Changing a nanobody at the face of a ClpX-type ZB domain

The target's only tryptophan sits in a loop next to a cysteine, an aspartate and an arginine. That loop and the nearby helices formed the site for a 115-residue nanobody (VHH) designed against a ClpX-type ZB domain-containing protein from Bdellovibrionota. Nothing here was measured: the structures were modeled, and every verdict on binding is a prediction drawn from them.

Target sequence: MRTDLNELKNFLEYDFNKKMEFNPQYYKKAFARDLGISATALNEFLAGKRELSYKNINTVFRYINSRVHCSWCDRHKDNTKFLIQGPRNQYICNICVDKCNEIVRDYCR

Starting nanobody: QVQLQESGGGLVQAGGSLRLSCAASGSSVSGASATWYRQAPGKQREWVATMQKEGILFYASSVEGRFTLSRDNAKNTVYLQMNSLKPEDTAVYYCNLYKFGPDYWGQGTQVTVSS

Computed backbone of the complex, before any changes:
């Protein structure tokens, strides 16, 4: 499997497992629906039996890129404690706020 | 499957230089956010520097002007060039890579700066 497709497989496994941890009744058919691809395409890709089509790759990336994320460190909302929204749909996460605060303290002292 | 391997640490005299490397396999450094942290014995892990996925650089004030982040996509490696090293830079340096969901971490490389 090519590096870029391996990255998608790793993400899909990660995201599914994270959702299942929050909701034990969450399952692959629901995940496929949320992604916007067929359950067969998802299951065969994760099993290594078939590559995703170009259409399905684009759909998965649209899902990935639709998530709110920190404009400083790129972490998506689920990987932070909180995001603060700024203008033009820019966000900053708790981790980056702490980094900015350290810089301000050092600069002003 | 995704692995980060730090290297380039060692013992150096104050005022010296080292270049740390973070080589990735199973994931591309292109389009990823790369962060270096360090941890000295008995201290909490400290943020050092971040390269955002689009190449924007952020540095902790303690290292700005002395340390430089860079990325070589062809070698799939992120670098931390450390100049004008001080004894207080002594720590284990860790590389972090974030792209879509999971974080990936290396095992760390020891940097020791003697006075």
């Amino acid at each position: 499997m090519r590096t870029d497709l391996n990255e998608l497989k790793n993400f899909l496994e990660y995201d599914f497992n994270k959702k299942m941890e929050f909701n034990p009744q969450y399952y692959k058919k629901a995940f496929a629906r949320d992604l916007g691809i067929s359950a067969t395409a998802l299951n065969e890709f994760l099993a290594g039996k078939r590559e995703l089509s170009y259409k399905n790759i684009n759909t998965v990336f649209r899902y990935i890129n639709s998530r709110v994320h920190c404009s400083w460190c790129d972490r998506h909302k689920d990987n932070t404690k909180f995001l603060i929204q700024g203008p033009r749909n820019q966000y900053i996460c708790n981790i980056c706020v702490d980094k900015c605060n350290e810089i301000v303290r050092d600069y002003c002292r | 499957q995704v692995q980060l391997q730090e290297s380039g640490g060692g013992l150096v005299q104050a005022g010296g230089s080292l270049r740390l490397s973070c080589a990735a396999s199973g994931s591309s450094v292109s389009g990823a956010s790369a962060t270096w942290y360090r941890q000295a014995p008995g201290k909490q892990r400290e943020w050092v520097a971040t390269m955002q996925k689009e190449g924007i650089l952020f540095y902790a004030s303690s290292v700005e002007g002395r340390f430089t982040l860079s990325r070589d996509n062809a070698k799939n490696t992120v670098y931390l060039q450390m100049n004008s090293l001080k004894p207080e830079d002594t720590a284990v340096y860790y590389c972090n890579l974030y792209k879509f969901g999971p974080d990936y971490w290396g095992q760390g490389t020891q940097v020791t700066v003697s006075s």

Numbering runs sequentially along each chain and follows no antibody scheme. Every change was made in the nanobody, and each trial was compared with the template, meaning the best design up to that point.

1. P102F replaced a CDR3 proline that rested against the target's helical Tyr14. The variant was predicted to perform far worse than the template. No reliable complex emerged, perhaps because the loop needed proline's backbone restraint or had no room for a phenyl ring.

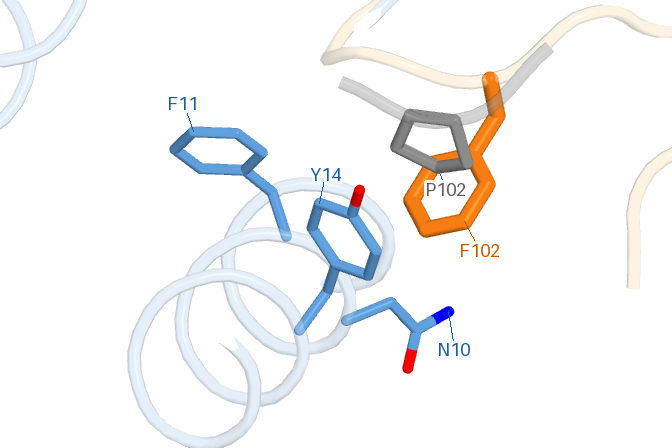
P102F beside the target's Asn10, Phe11 and Tyr14, with the old side chain in gray, the new one in orange and target residues in blue. Here and below, any dashes link polar atoms that lie close in one sampled model; the text follows the consensus of the predictions, so the two can differ.

2. P102R put arginine in place of the same proline against the target's Tyr14. It likely disfavored complex formation, and strongly. The model could not place the nanobody with confidence. A long, charged chain was plausibly a poor substitute for a compact ring on an aromatic surface.

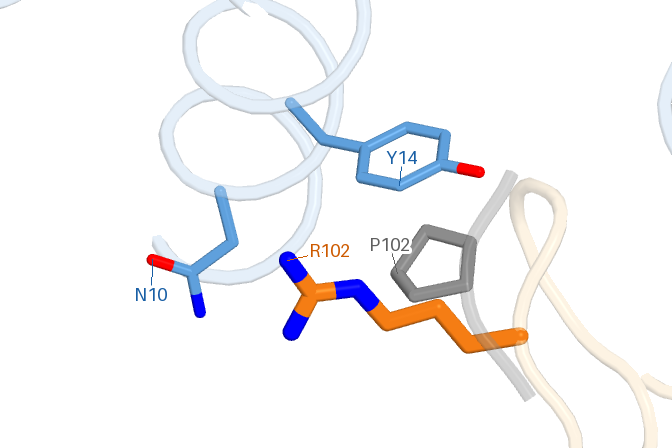
P102R with the target's Asn10 and Tyr14.

3. G26H changed a CDR1 glycine whose backbone hydrogen-bonded to the target's Asn6. The binding outlook was likely neutral, and the template was kept. Histidine only grazed the target's Thr3, Asn6 and Glu7, suggesting that this edge of the interface had room for a side chain but gained little from this one.

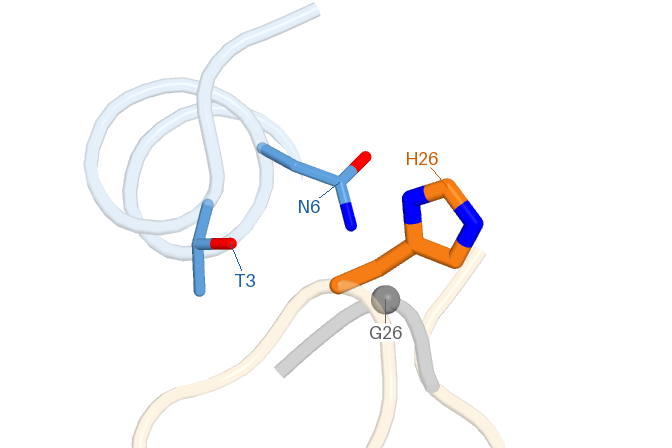
G26H near the target's Thr3 and Asn6.

4. Q52N shortened a CDR2 glutamine that hydrogen-bonded to the backbone of the target's Ser71 and leaned on Trp72. The variant was predicted to outperform the template and replaced it. Asparagine bonded to the backbone of both target residues, so the shorter amide may have fitted the loop more closely. That apparently outweighed losing hydrogen bonds from the nanobody's Gly26 and Ser33 to the target's Asn6 and Asp74, respectively.

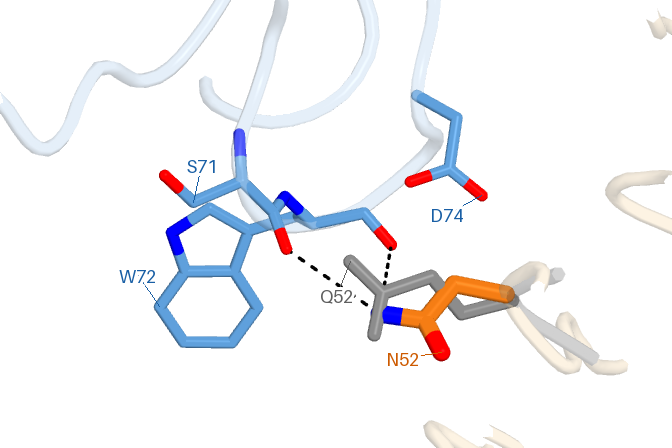
Q52N with the target's Ser71, Trp72 and Asp74.

5. P102Y swapped the proline touching the target's Tyr14 for tyrosine. It likely worked heavily against complex formation. As with phenylalanine, there was no dependable binding mode, so pairing aromatic rings did not seem to make up for losing proline.

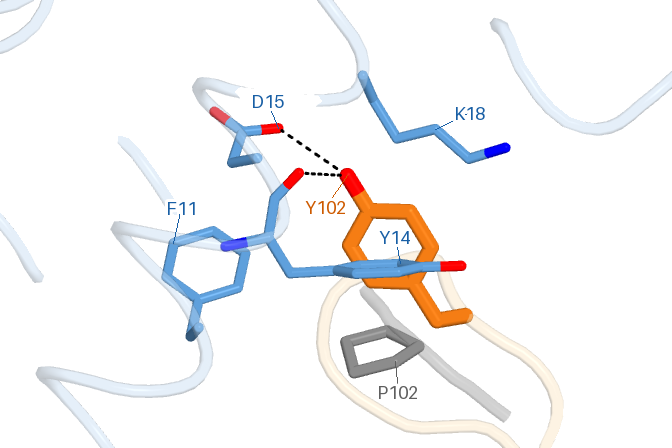
P102Y among the target's Phe11, Tyr14, Asp15 and Lys18.

6. S27R/Y98K changed CDR1 Ser27, which touched and hydrogen-bonded to the target's Glu7, and CDR3 Tyr98. That tyrosine lay against the target's Asp74, Arg75, His76 and Asn79, hydrogen-bonding to the last two. The predicted outlook was strongly negative. The complex was too uncertain to read. Losing the ring was a plausible cause, but the two changes could not be separated.

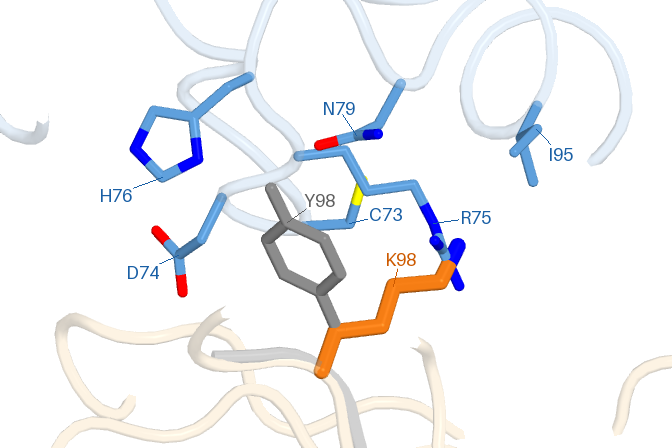
Y98K, overlaid on the template's pose, with the target's Asp74, Arg75, His76 and Asn79.

7. Y98S by itself removed the ring that spanned the target's loop at Asp74, Arg75, His76 and Asn79. This variant was predicted to fall far below the template. No trustworthy pose was found. Serine kept a hydroxyl, but presumably had neither the reach to make tyrosine's hydrogen bonds nor the surface to cover the loop.

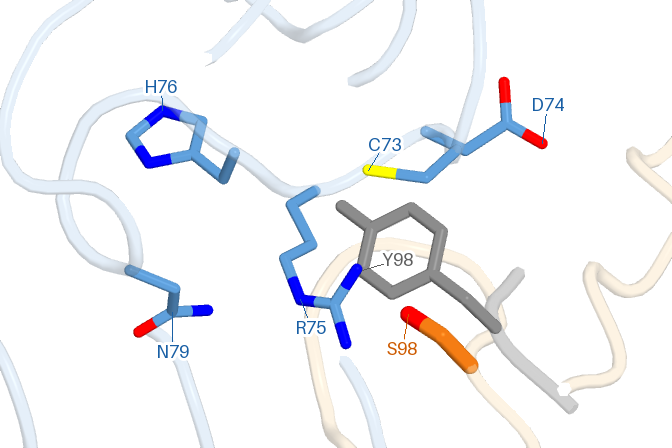
Y98S with the target's Cys73, Asp74, Arg75, His76 and Asn79.

8. S33G stripped the side chain from a CDR1 serine that hydrogen-bonded to the backbone of the target's Cys73 and touched Asp74. Complex formation was likely much less favorable. The model settled on no clear arrangement. Glycine may have cost a small polar anchor while also loosening CDR1.

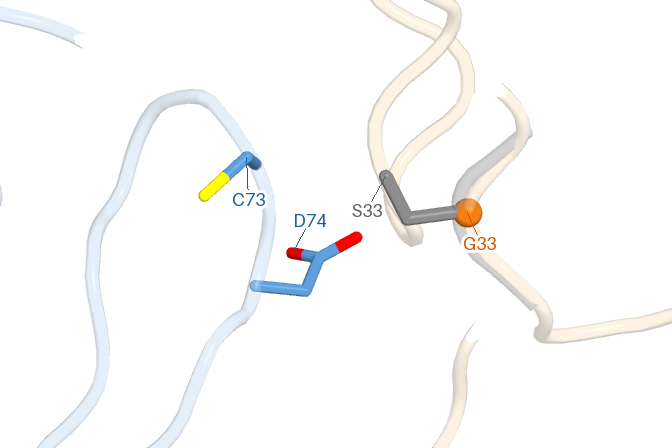
S33G, overlaid on the template's pose, beside the target's Cys73 and Asp74.

9. P102M exchanged the proline on the target's Tyr14 for a flexible, nonpolar chain. Its binding outlook was likely negative. Methionine lay against the target's Asn10 instead. The nanobody also lost Ser28's backbone bond to Glu7, Tyr98's packing on His76 and Phe100's backbone bond to Arg67, which suggested that proline helped position its neighbors.

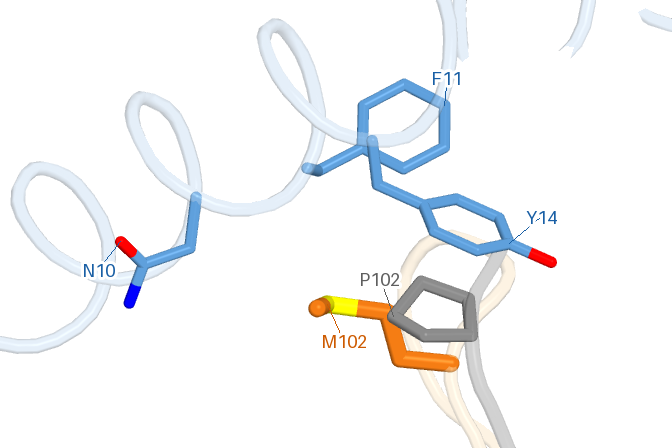
P102M with the target's Asn10, Phe11 and Tyr14.

10. Y59I replaced a CDR2 tyrosine that only brushed the target's Ile103. The variant was predicted to perform better and became the template, with Q52N retained. Isoleucine was just as marginal a neighbor of Ile103, so the contacts did not explain the gain.

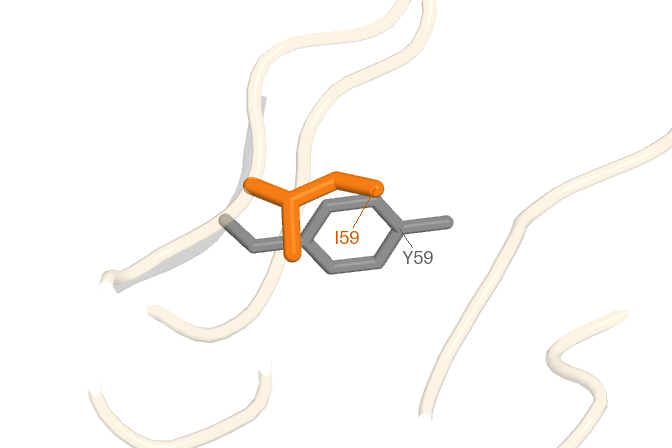
Y59I, with no target residue close enough to be drawn.

11. G101Y added a ring at a CDR3 glycine that skimmed the target's Phe11, Tyr14 and Asn79. It likely hindered complex formation severely. The nanobody could not be placed reliably. The glycine may have mattered for the tight space it fitted or for backbone angles that other residues adopt poorly.

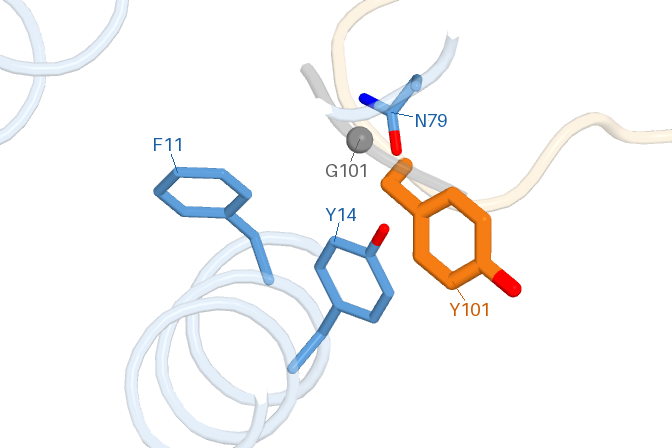
G101Y with the target's Phe11, Tyr14 and Asn79.

12. Y98E/F100M changed two CDR3 aromatics. Tyr98 covered the target's loop around His76, while Phe100 nestled against the target's Glu7, Phe11, Phe61 and Ile64 and made backbone hydrogen bonds to Arg67 and His76. The computed outlook was very poor. No convincing complex formed in the model. Both rings were gone and glutamate risked repelling the target's Asp74, but the blame could not be divided.

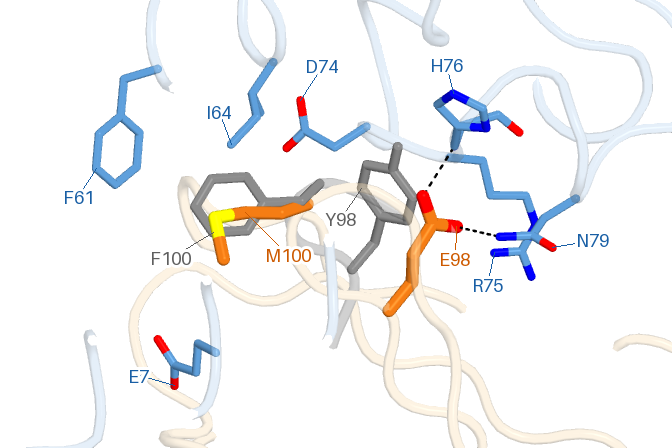
Y98E/F100M with the target's Glu7, Phe61, Ile64, Asp74, Arg75, His76 and Asn79.

13. I59Y/P102L restored the tyrosine at the fringe of the target's Ile103 and replaced the proline on Tyr14. The variant was predicted to perform far worse than the template. Tyr59 stayed peripheral, and leucine touched the target's Asn10 and Tyr14. The nanobody's Ser61 gained packing on Asp106 and its Lys99 a salt bridge to Asp4, but Tyr98's packing on His76 and Phe100's bond to Arg67 vanished, as with methionine. A disturbed CDR3 and the reversal of trial 10 probably both contributed.

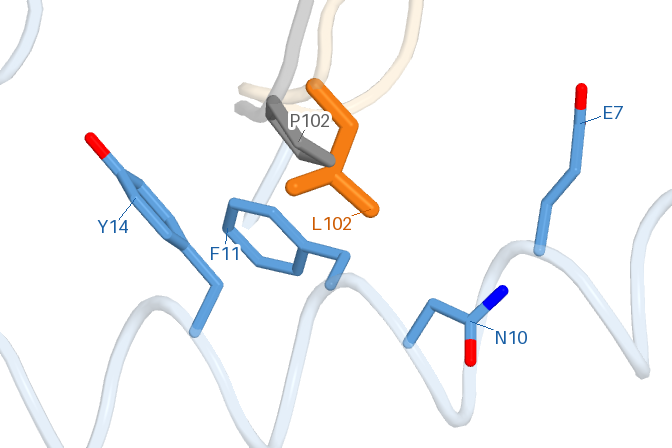
P102L with the target's Glu7, Asn10, Phe11 and Tyr14.

14. F100S took away the ring seated against the target's Glu7, Phe11, Phe61 and Ile64. It likely disfavored complex formation by a wide margin. The pose became uncertain. A small polar residue presumably left this largely hydrophobic patch unfilled, even though the backbone could still offer hydrogen bonds.

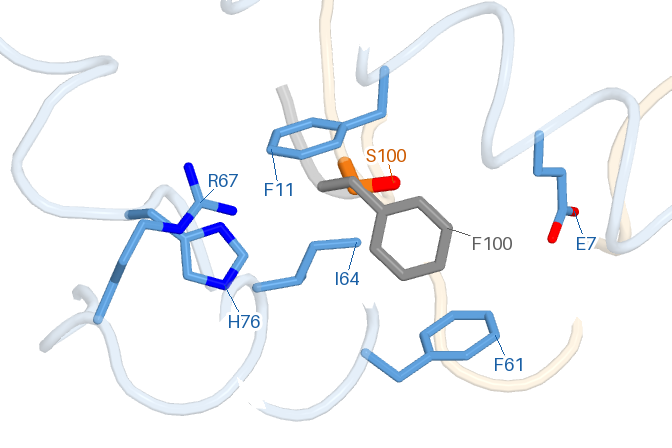
F100S, overlaid on the template's pose, with the target's Glu7, Phe11, Phe61, Ile64, Arg67 and His76.

15. T35Y/G101D changed two residues with only glancing contacts: CDR1 Thr35 near the target's Lys99, and CDR3 Gly101 near the target's Phe11, Tyr14 and Asn79. The binding outlook was likely very negative. There was no credible pose to inspect. The result fitted a need for glycine at 101, although the bulky Tyr35 could also have been responsible.

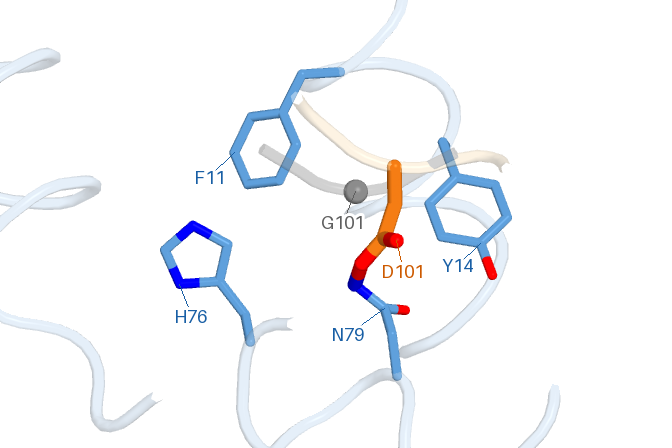
G101D with the target's Phe11, Tyr14, His76 and Asn79.

16. D103R reversed the charge of a CDR3 aspartate that formed a salt bridge with the target's Arg75. The variant was predicted to trail the template badly. The model offered no firm placement, probably because an attractive pair had become two positive charges facing each other.

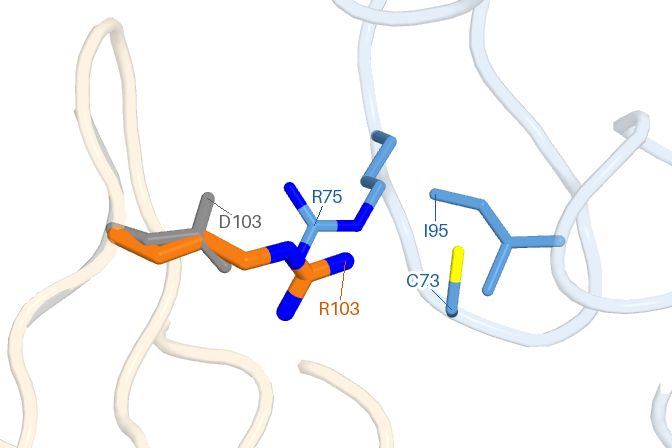
D103R, overlaid on the template's pose, near the target's Cys73, Arg75 and Ile95.

17. P102R again replaced the proline against the target's Tyr14, now with Q52N and Y59I present. It likely disfavored complex formation, though by less than in trial 2. This time a pose emerged, with arginine just reaching the target's Asn10. The nanobody's Ser27, Ser28 and Lys99 lost contacts with the target's Glu7, while its Val2 met Glu7 and Ser28 bonded to Asp4. The grip on that helix seemed to have slipped.

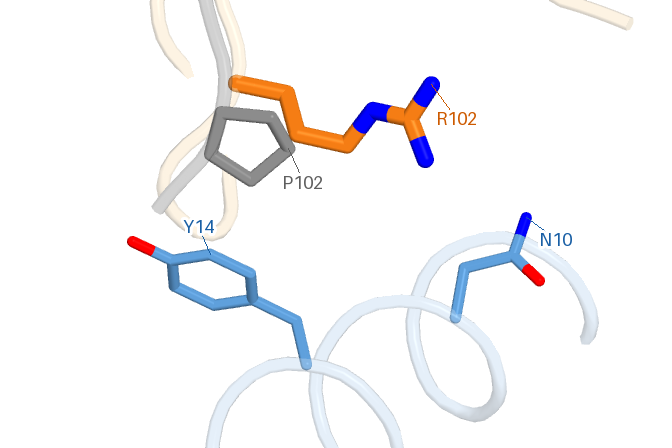
P102R with the target's Asn10 and Tyr14.

18. S33R put a long cation in place of the serine that bonded to the target's Cys73 backbone and touched Asp74. The predicted outlook was sharply negative. No well-defined complex resulted, despite the acidic neighbor. Together with S33G, this suggested that the spot needed a short hydrogen-bonding side chain.

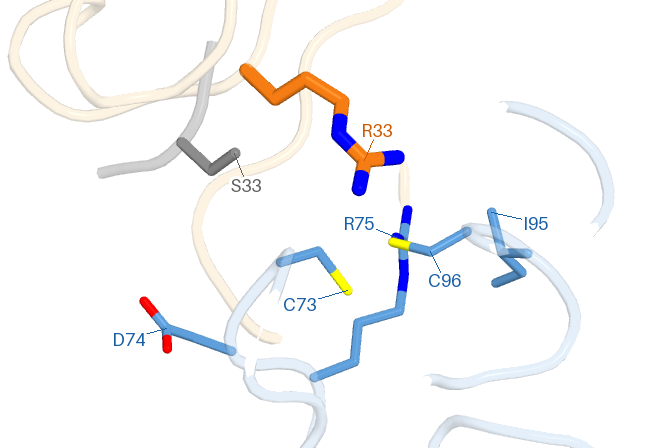
S33R with the target's Cys73, Asp74, Arg75, Ile95 and Cys96.

19. G26E/F58M changed CDR1 Gly26, whose backbone again bonded to the target's Asn6 in this template, and CDR2 Phe58, which lay on the target's Trp72. The variant was predicted to perform better and became the template. Glutamate hydrogen-bonded to Asn6, and methionine kept Trp72 while also reaching the target's Cys96 and Lys99. The nanobody's Ser61 gained packing on Asp106. A flexible chain may have fitted between loop and helix better than a rigid ring, but neither change was tested alone.

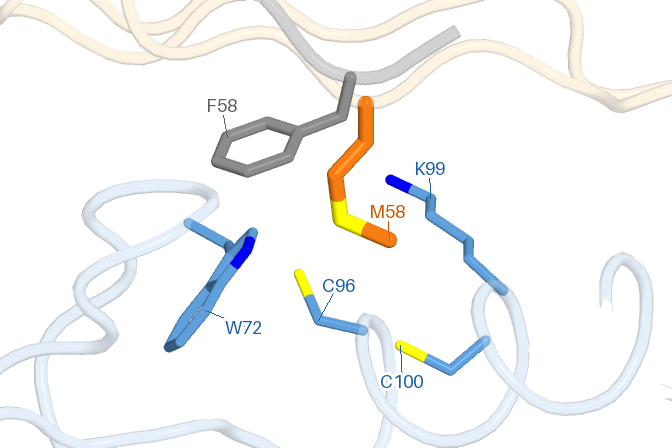
F58M with the target's Trp72, Cys96, Lys99 and Cys100.

The best design overall carried G26E/Q52N/F58M/Y59I. It was predicted to bind far better than the starting nanobody, with moderate confidence in the modeled interface.

Final nanobody: QVQLQESGGGLVQAGGSLRLSCAASESSVSGASATWYRQAPGKQREWVATMNKEGILMIASSVEGRFTLSRDNAKNTVYLQMNSLKPEDTAVYYCNLYKFGPDYWGQGTQVTVSS

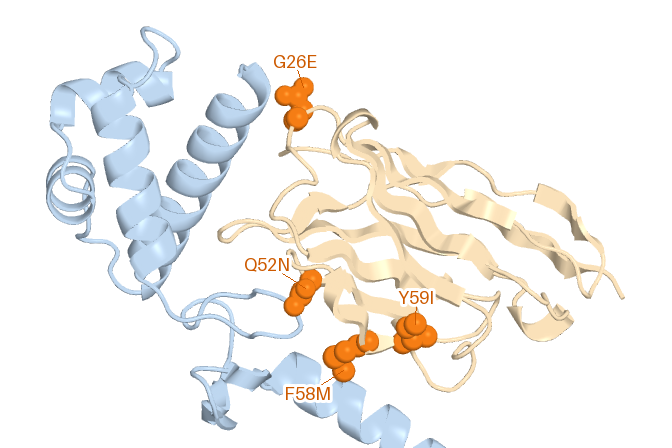
The final complex, with the target in pale blue, the nanobody in pale orange and side chains that differ from the start as orange spheres.

For this target, the predictions favored keeping the CDR3 core intact. That meant Tyr98 across the target's loop around His76, Phe100 on the hydrophobic patch of Phe11, Phe61 and Ile64, and acidic Asp103 opposite Arg75. Between them, the nanobody's Gly101 and Pro102 appeared to hold the shape needed beside the target's Phe11 and Tyr14.

Along the target's Ser71 to Asp74 stretch, the models preferred short polar side chains that could bond to its backbone, namely the nanobody's Ser33 and Asn52. The nanobody's Ser27, Ser28 and Lys99 held the target's Glu7, and its framework Trp47 and Ser61 met the helix bearing Ile103 and Asp106, though none of these was changed alone. Isoleucine was favored at position 59 for unclear reasons, and Glu26 and Met58 were favored as a pair.

The predictions argued against shrinking either CDR3 aromatic, adding bulk at 101, replacing the proline at 102, putting a positive charge at 103, or trading Ser33 for glycine or arginine.